# Mutations in a nanobody designed against a YlbF family regulator

The target was a YlbF family regulator from unclassified Spirochaetota, possibly a single domain of the protein.

Target sequence: MEEILKRANELGLLLKKTKAFSEFESISKEVESDPDASALLKKYNEIAETIQRKYELNSPIESYEKEMFRSLTEVVVSNELLRKYIKARDQYMELLLKIYEEIKDIT

Starting nanobody (numbered sequentially, not by an antibody scheme): QVQLQESGGGLVQAGGSLRLSCAASGRTSSTNYMGWFRQAPGKEREFVAAVNLSGGYTYNADSVKGRFTISRDNAKNTVSLQMNSLKPEDTAVYYCAAGLFPGRNDDFYVYWGQGTQVTVSS

Modelled complex:
């Protein structure tokens, strides 16, 4: 147990040295420093979370929730800072997914 | 605003293959994921496959795993679906979709094509 957790910590330190991590961390700080971008992203993430939760519960979303998500998506893609944020997030998340697959498929 | 156009549908015998293509136009920099959904008459629309346009990570429905392969063209926001070992159960209208979130939940895909018919005869 302790050896596995030690190796996981070492992996975490290596992850923080990647370009994907540093770019995502840097752009995240820019978003946090921009009150309008930060508020928009928070609102967007909240509606996305609601939609995903309802999907997991096999519960349909309301029409106004679907329209809100579509409307917020258009506003988010029109914000250059948020476009950069989403790209960096996805690149970092893809790295994490690849690592998870390595752990899951060890043979 | 992103416009999606599917092509490559048609009639094929069971065991055959088809390749679908989806071309994105407009503000293509505003989407990170593209994928395919399908809907047979009288059935709910179901997820088929999706790909991250940046890194190429792919998602596949269990029902098509090993038979269908989604791929992207890095030069354009174009994705293709190679469909092998087709079965009559694969008969449906296939829709290209795009958005900012990955996964099987079609509510996350904001932009949709008009669909292309795939018919698999036995």
């Amino acid at each position: 147990m302790e050896e596995i957790l030690k190796r996981a910590n070492e992996l975490g330190l290596l992850l923080k040295k990647t370009k994907a991590f540093s770019e995502f961390e840097s752009i995240s700080k820019e978003v946090e420093s921009d009150p309008d971008a930060s508020a928009l992203l928070k609102k967007y993430n909240e509606i996305a979370e609601t939609i995903q939760r309802k999907y997991e519960l096999n519960s349909p979303i309301e029409s106004y929730e679907k329209e809100m998500f579509r409307s917020l998506t258009e506003v988010v893609v029109s914000n250059e800072l948020l476009r950069k944020y989403i790209k960096a997030r996805d690149q970092y998340m893809e790295l994490l997914l690849k690592i998870y697959e390595e752990i899951k498929d060890i043979t | 605003q992103v416009q999606l156009q599917e092509s490559g549908g048609g009639l094929v015998q069971a065991g055959g293959s088809l390749r679908l293509s989806c071309a994105a136009s407009g503000r293509t920099s505003s989407t990170n994921y593209m994928g395919w959904f399908r809907q047979a008459p009288g059935k709910e629309r179901e997820f088929v496959a999706a790909v991250n346009l940046s890194g190429g990570y792919t998602y596949n429905a269990d029902s098509v795993k090993g038979r269908f392969t989604i791929s992207r063209d890095n030069a354009k926001n174009t994705v293709s679906l190679q469909m092998n070992s087709l079965k009559p159960e694969d008969t449906a209208v296939y829709y290209c979709a795009a958005g900012l979130f990955p996964g099987r939940n079609d509510d996350f895909y904001v932009y949709w094509g008009q669909g292309t018919q795939v018919t698999v005869s036995s």

Nothing was measured here; all structures and outcomes are computed predictions.

## N52S+L100A+F101L+R104T

This candidate was predicted to bind far more weakly than the starting design. In the binder's CDR3, L100 had lain against target Y44, T73 and V77, which alanine only grazed, and F101L gave up target A48. T104, like the arginine before it, hardly reached target Y55. Binder S52 and S54 gained hydrogen bonds to target E94, while binder N32 lost its bond to D90. Poorer hydrophobic packing may have outweighed the polar gains.

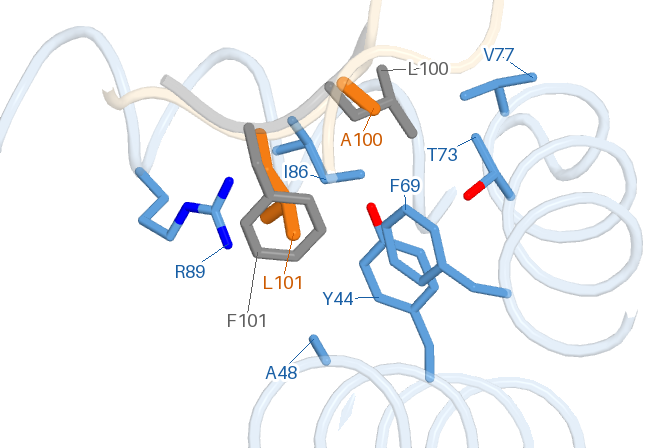
L100A and F101L near target Y44, F69, T73 and V77, with old side chains in gray, new ones in orange and target residues in blue. Dashes in these pictures mark polar contacts in a single prediction; the text follows the consensus of the predictions, so the two can differ.

## S54N+G55T+F101S+Y109W

Predicted affinity improved over the starting design. In CDR2, G55T turned a glancing contact with target E94 into packing and a hydrogen bond, a natural role for threonine's methyl and hydroxyl groups. Binder N54 brushed target K87 instead of Q91, and position 109 made no lasting contact before or after. F101S surrendered its packing against target Y44, A48 and F69, so that ring was evidently dispensable in this combination. All four mutations were carried forward.

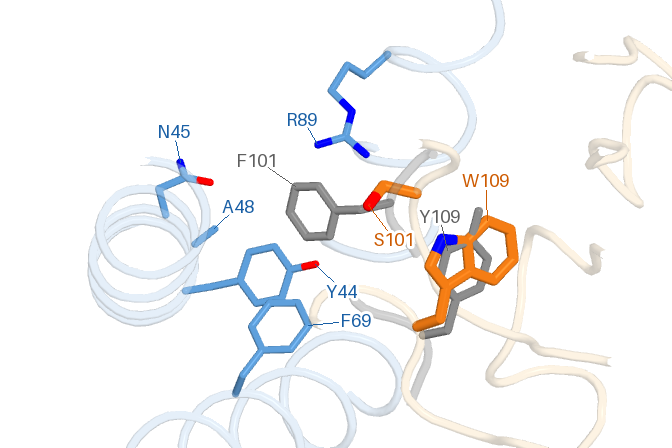
F101S and Y109W, shown with target Y44, A48, F69 and R89.

## S30V+N32D+M34T+R104I

With these mutations, computed affinity increased relative to the best design so far. N32D gave CDR1 a salt bridge with target R83, although it also placed a negative charge near target D90. In CDR3, I104 settled against target Y55, where a nonpolar side chain suits the aromatic ring. Binder V30 kept the contact with target V77, T34 stayed off the interface, and the backbone of binder S29 gained a hydrogen bond to R83. The four were retained together, their individual contributions unresolved.

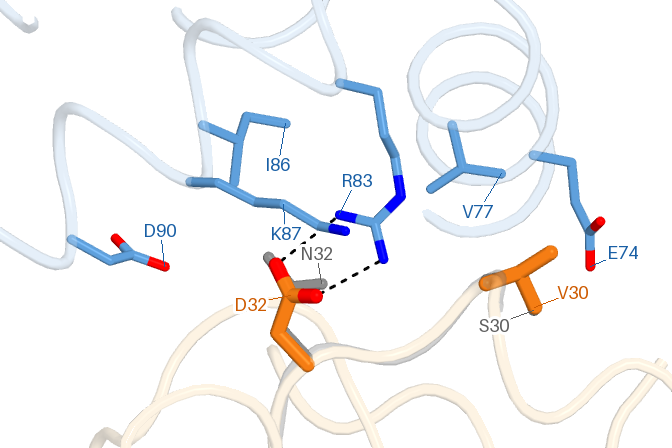
N32D and S30V beside target V77, R83 and D90.

## D32N+N52L+N54D+T55K

Much weaker binding was expected of this candidate than of the best design so far. D32N exchanged the salt bridge with target R83 for a hydrogen bond to D90. In CDR2, leucine at 52 could not hydrogen-bond to target E94, and K55 scarcely reached it despite its opposite charge. Binder D54 bonded to target Q91 and binder D107 paired with K66, but these gains apparently could not replace the lost polar contacts.

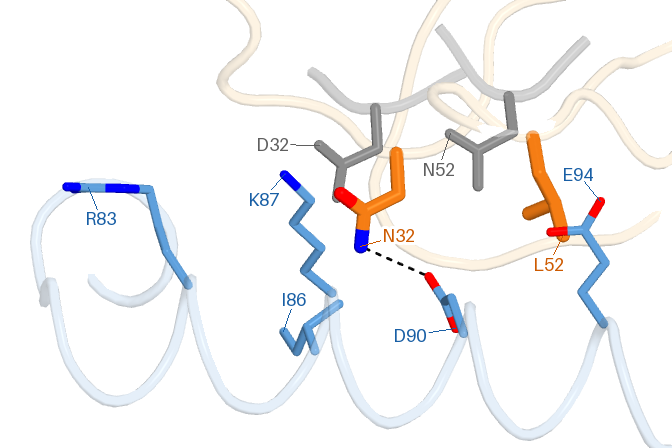
D32N and N52L with target R83, D90 and E94.

## T31E+D32Y+L100F+N105L

Modelled affinity fell well below that of the best design so far. Binder Y32 could not form the salt bridge with target R83, and E31 made no lasting contact to replace it. In CDR3, F100 still covered target T73 and V77, while L105 lay against Q52 and Y55 without asparagine's hydrogen bond to Q52. The polar losses were a plausible cause.

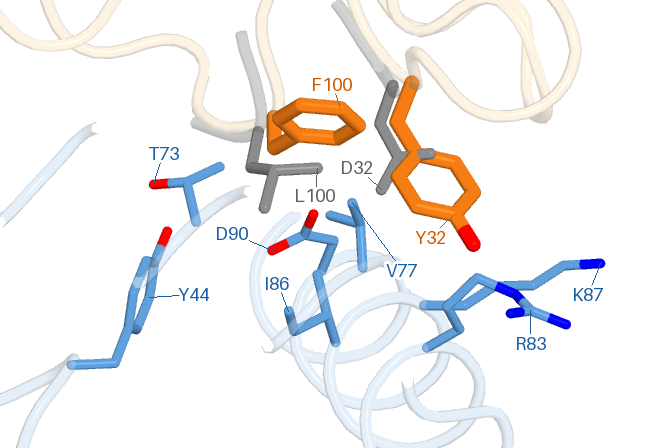
L100F and D32Y near target T73, V77, R83 and D90.

## Y33R+Y59R+V110L+Y111R

This candidate had far lower predicted affinity than the best design so far, and its placement on the target was uncertain. Binder Y33 and Y111 had hydrogen-bonded to target D90 and E74, Y59 had rested on L97, and V110 on F69, R70 and T73. Arginine might seem suited to the acidic partners, but its flexible chain may have been a poor substitute for a tyrosine ring.

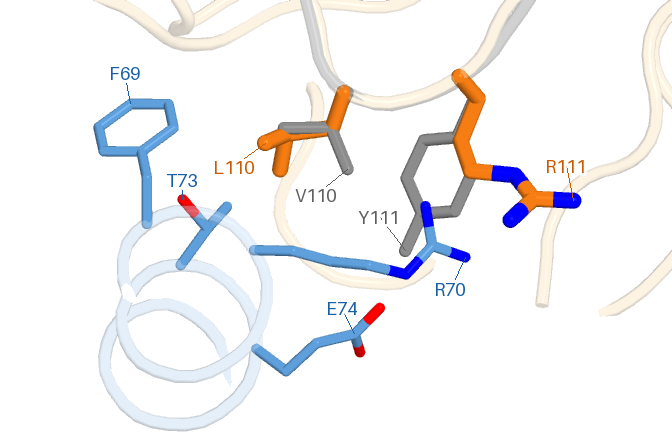
V110L and Y111R, laid onto the earlier design's pose, with target F69, R70, T73 and E74.

## D32A+L100T+N105V+F108W

The model pointed to much weaker binding than for the best design so far and found no reliable complex. Binder A32 and V105 lacked the groups that had bonded to target R83 and Q52. Threonine offered target T73 and V77 less nonpolar surface than L100 had, and tryptophan may have crowded the site of F108 among target A48, I51, Q52 and F69.

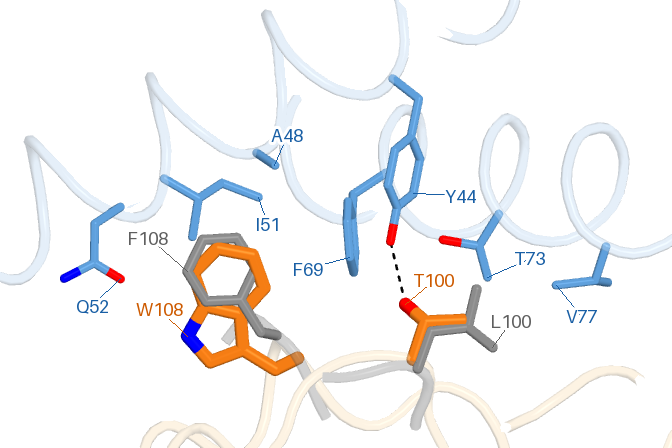
F108W and L100T with target A48, I51, F69, T73 and V77.

## Y33N+T55D+D107E+F108Q

Predicted affinity was greatly diminished against the best design so far, with no dependable binding geometry. Y33N removed the ring that had lain on target D90, and D107E lengthened the binder residue touching target I61. On the earlier pose, D55 would have faced the like-charged target E94, and polar Q108 a largely hydrophobic patch. Either mismatch could have contributed.

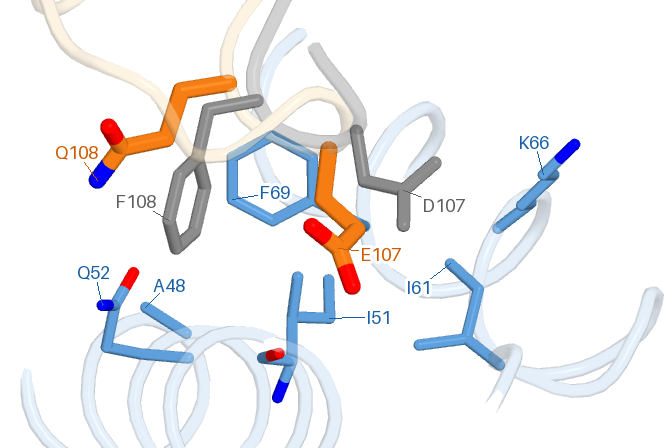
F108Q and D107E, laid onto the earlier design's pose, near target A48, I51, I61 and F69.

## Y33M+Y59E+L100W+F108P

Here computed affinity dropped far below that of the best design so far, and the complex could not be placed with confidence. Binder M33 had no hydroxyl for target D90, and E59 put a charge where tyrosine had met target L97. In CDR3, W100 added bulk at the contact with target T73 and V77, while P108 replaced a large ring and may have distorted the loop.

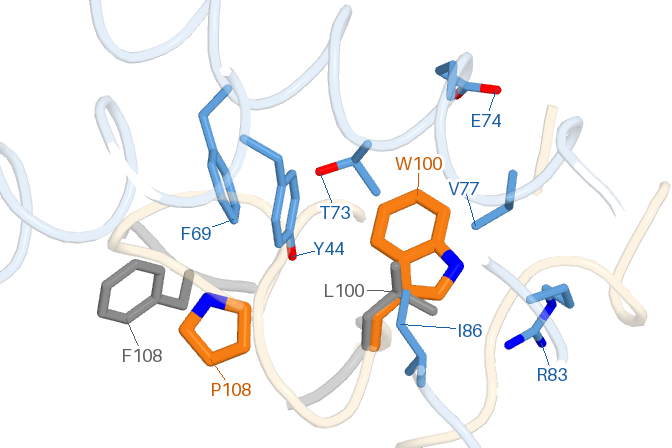
L100W and F108P, laid onto the earlier design's pose, with target F69, T73 and V77.

## T31N+D32S+N54V+Y57W

This candidate was expected to bind much less tightly than the best design so far. Binder S32 hydrogen-bonded to target D90 in place of the R83 salt bridge, and neighbouring Y33 lost its hold on D90. In CDR2, W57 touched only target L97, whereas tyrosine had spanned E94, L97 and K98. Binder N31 and V54 remained peripheral. Both loops thus lost contacts, which may explain the decline.

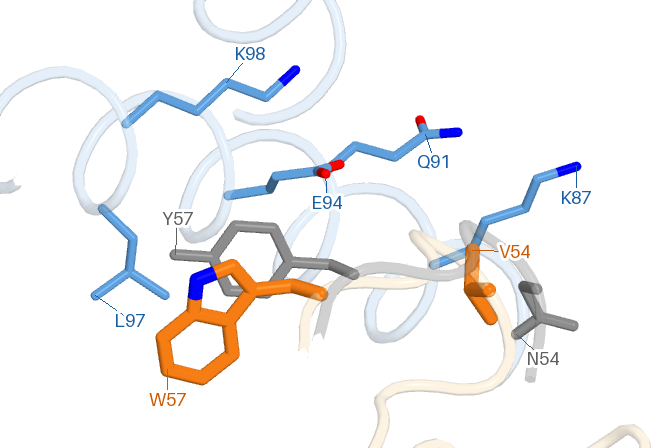
Y57W and N54V near target K87, Q91, E94, L97 and K98.

## Y57H+Y59P+L100M+V110L

Modelled affinity suffered a large loss against the best design so far, and no convincing complex emerged. Y57H and Y59P replaced both CDR2 tyrosines covering target L97 with smaller residues, presumably reducing hydrophobic burial. L100M and V110L preserved nonpolar character but reshaped the binder side chains flanking target T73.

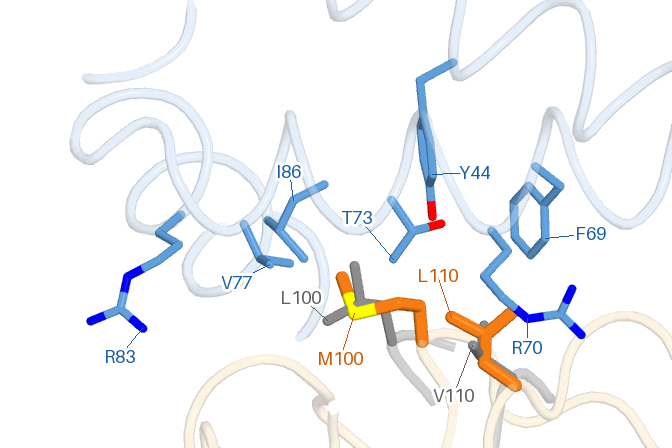
L100M and V110L with target F69, R70, T73 and V77.

## Y57W+L100R+I104F+V110A

Predicted affinity decreased sharply relative to the best design so far, again without a trustworthy pose. L100R brought a charge to the uncharged surface of target T73 and V77, and V110A shortened the side chain that had met target F69, R70 and T73. Both seemed poor fits, although the larger binder residues W57 and F104, at the former contacts with target L97 and Y55, could also have been responsible.

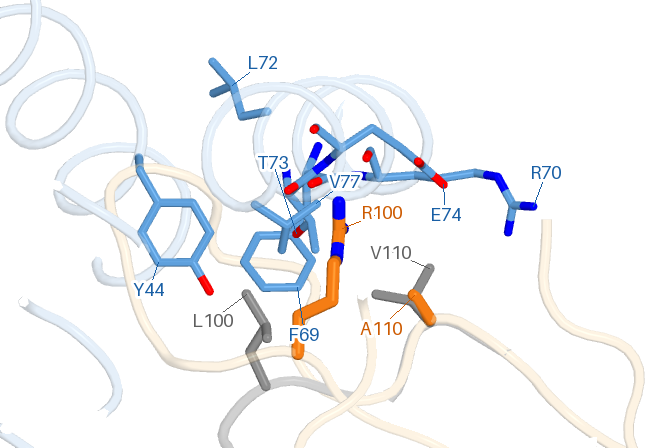
L100R and V110A, laid onto the earlier design's pose, near target F69, R70, T73 and V77.

## N52D+T55L+Y59M+Y111E

The predictions indicated far weaker binding than for the best design so far, in a different pose. Binder D52 now formed a salt bridge with target K43, L55 lay against D36, A39, L40 and K43, and M59 had left L97 for E67 and M68. Binder E111 had no stable partner. In the old pose, D52 and E111 would have faced target E94 and E74, so repulsion may have driven the move.

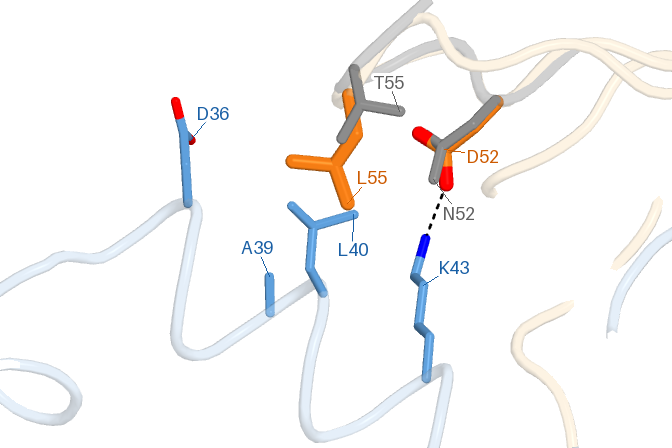
T55L and N52D with target D36, A39, L40 and K43, the old binder laid onto the new pose.

## V30K+Y57A+N105M+F108M

Computed affinity was far below that of the best design so far. Y57A stripped away the ring covering target E94, L97 and K98, and the neighbouring binder residues N52 and Y59 lost their hydrogen bond to E94 and packing on L97, respectively. In CDR3, M105 could not keep the hydrogen bond to target Q52, while M108 retained A48, I51 and F69. Binder K30 still touched target V77 and added a backbone bond to R83. The loosening of CDR2 was a likely contributor.

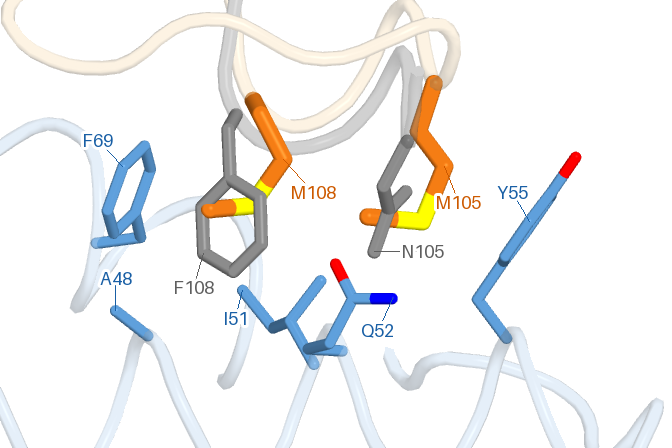
F108M and N105M against target A48, I51, Q52, Y55 and F69.

## R27Y+Y59H+L100I+V110L

Relative to the best design so far, this candidate showed a steep fall in predicted affinity. Binder Y27 lost arginine's faint contacts with target E74 and S78, and H59 only skimmed target L97. Yet I100 kept target T73 and V77 and added Y44, and L110 reproduced all of valine's contacts. These modest changes did not explain so large a fall.

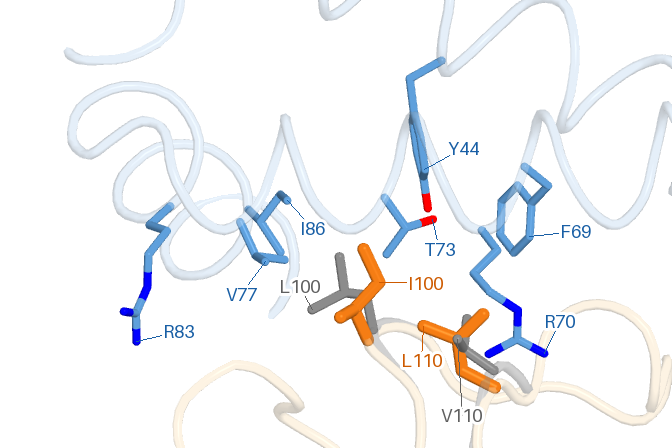
L100I and V110L beside target Y44, F69, R70, T73 and V77.

## N52S+Y59M+N105F+F108L

Binding was expected to be much weaker than for the best design so far. In CDR2, S52 kept the hydrogen bond to target E94 without the packing, and M59 left target L97. In CDR3, F105 forfeited the hydrogen bond to target Q52, while L108 still met A48, I51 and F69. Binder I104 also came off target Y55, and binder Y33 switched its hydrogen bond from D90 to E94. The losses were too dispersed to assign to one mutation.

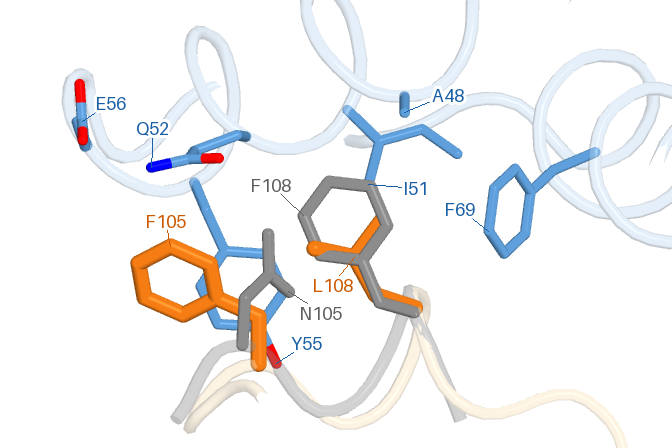
F108L and N105F with target A48, I51, Q52, Y55 and F69.

## D32R+Y59N+N105T+V110I

Modelled affinity declined greatly from the best design so far, and the binding mode was left undefined. D32R reversed the binder's charge next to target R83, probably turning attraction into repulsion despite the nearby D90. Y59N removed the ring from target L97, N105T shortened the residue that had bonded to target Q52, and V110I added bulk beside target F69.

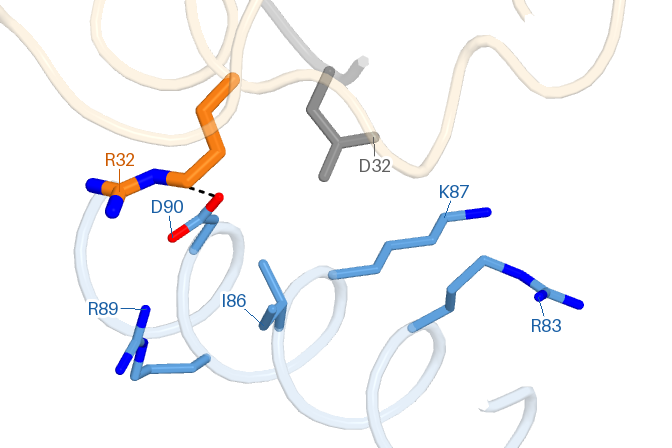
D32R near target R83, K87 and D90.

## S29D+V30S+T31Y+F108L

This candidate's predicted affinity rose above that of the best design so far. In CDR1, D29 kept the backbone hydrogen bond to target R83 and Y31 added another, while the restored S30 only brushed V77. In CDR3, L108 gave up target Q52 but held A48, I51 and F69, and binder N105 gained a hydrogen bond to the backbone of I51. F108L had also appeared in a much poorer candidate, so the gain could not be assigned to it alone. All four mutations were carried forward.

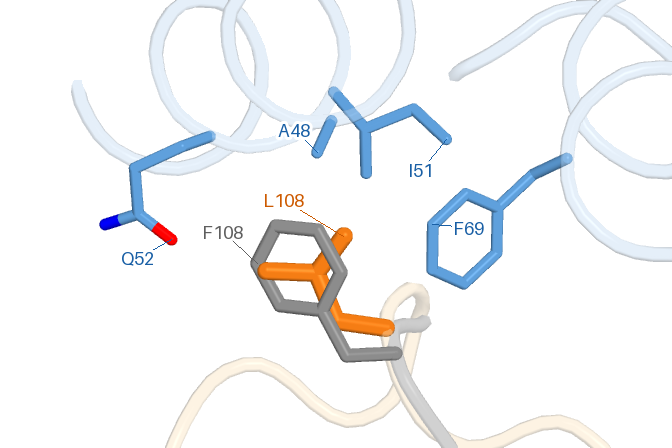
F108L among target A48, I51, Q52 and F69.

## R27I+I104P+L108Q+Y111H

Weaker binding was predicted for this candidate than for the best design so far. Binder Q108 hydrogen-bonded to the backbone of target A48 and kept F69, but lost I51. The shorter H111 gave up tyrosine's packing on target R70 and its bond to E74. Binder P104 still met target Y55, and I27 made no lasting contact. Binder Y31 and D32 also lost their bonds to target R83, so weakening in both CDR1 and CDR3 may have been responsible.

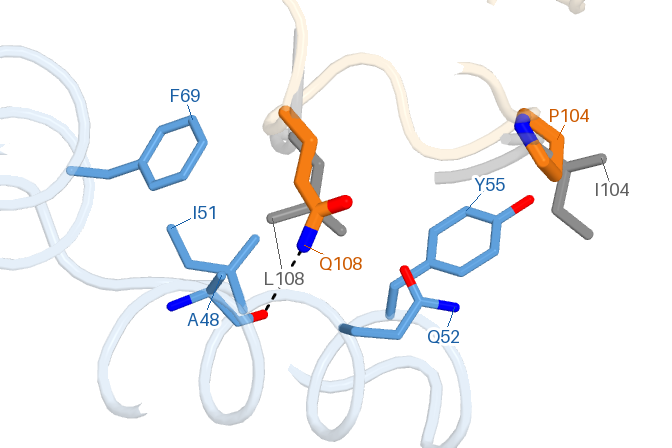
L108Q and I104P near target A48, I51, Y55 and F69.

## The final design and the target's preferences

The best design overall was the S29D+V30S+T31Y+F108L candidate, which inherited the mutations of the second and third candidates. It was predicted to bind far better than the start, with a confidently modelled interface.

Final sequence: QVQLQESGGGLVQAGGSLRLSCAASGRTDSYDYTGWFRQAPGKEREFVAAVNLNTGYTYNADSVKGRFTISRDNAKNTVSLQMNSLKPEDTAVYYCAAGLSPGINDDLWVYWGQGTQVTVSS

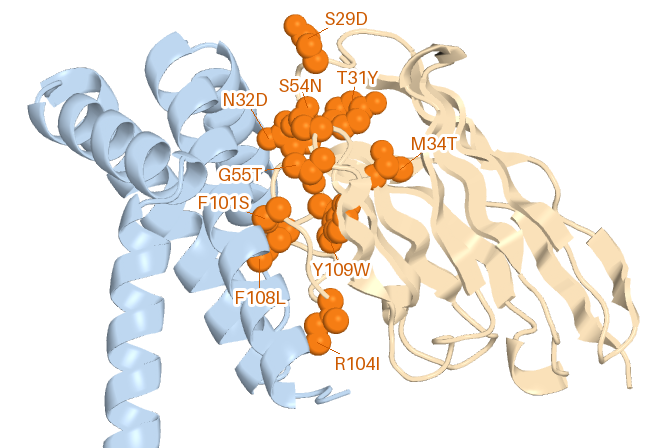
The final complex, with the target in pale blue, the binder in pale orange and side chains that differ from the start as orange spheres.

Because mutations always came in groups, preferences at single positions remain inferences. In CDR1, the predictions favored aspartate at 32 facing target R83, backbone hydrogen bonds to that arginine from 29 and 31, and tyrosine at 33 against target D90. In CDR2, they favored neutral hydrogen-bond donors for target E94 (N52 and T55) and tyrosines at 57 and 59 over target L97.

In CDR3, they favored moderately sized nonpolar side chains: L100 on target T73 and V77, I104 on Y55, leucine or phenylalanine at 108 on A48, I51 and F69, and V110 on F69, R70 and T73. Around these, binder N105 supplied hydrogen bonds to target Q52 and the I51 backbone, D107 touched I61, and Y111 bonded to E74. Position 101 did not need an aromatic ring.

The predictions disfavored candidates that placed acids opposite target E94 or E74, removed the charge at binder 32, replaced the interface tyrosines, or put polar residues at 100 or 108. Even conservative substitutions at 100 and 110 appeared only in candidates with much weaker predicted binding.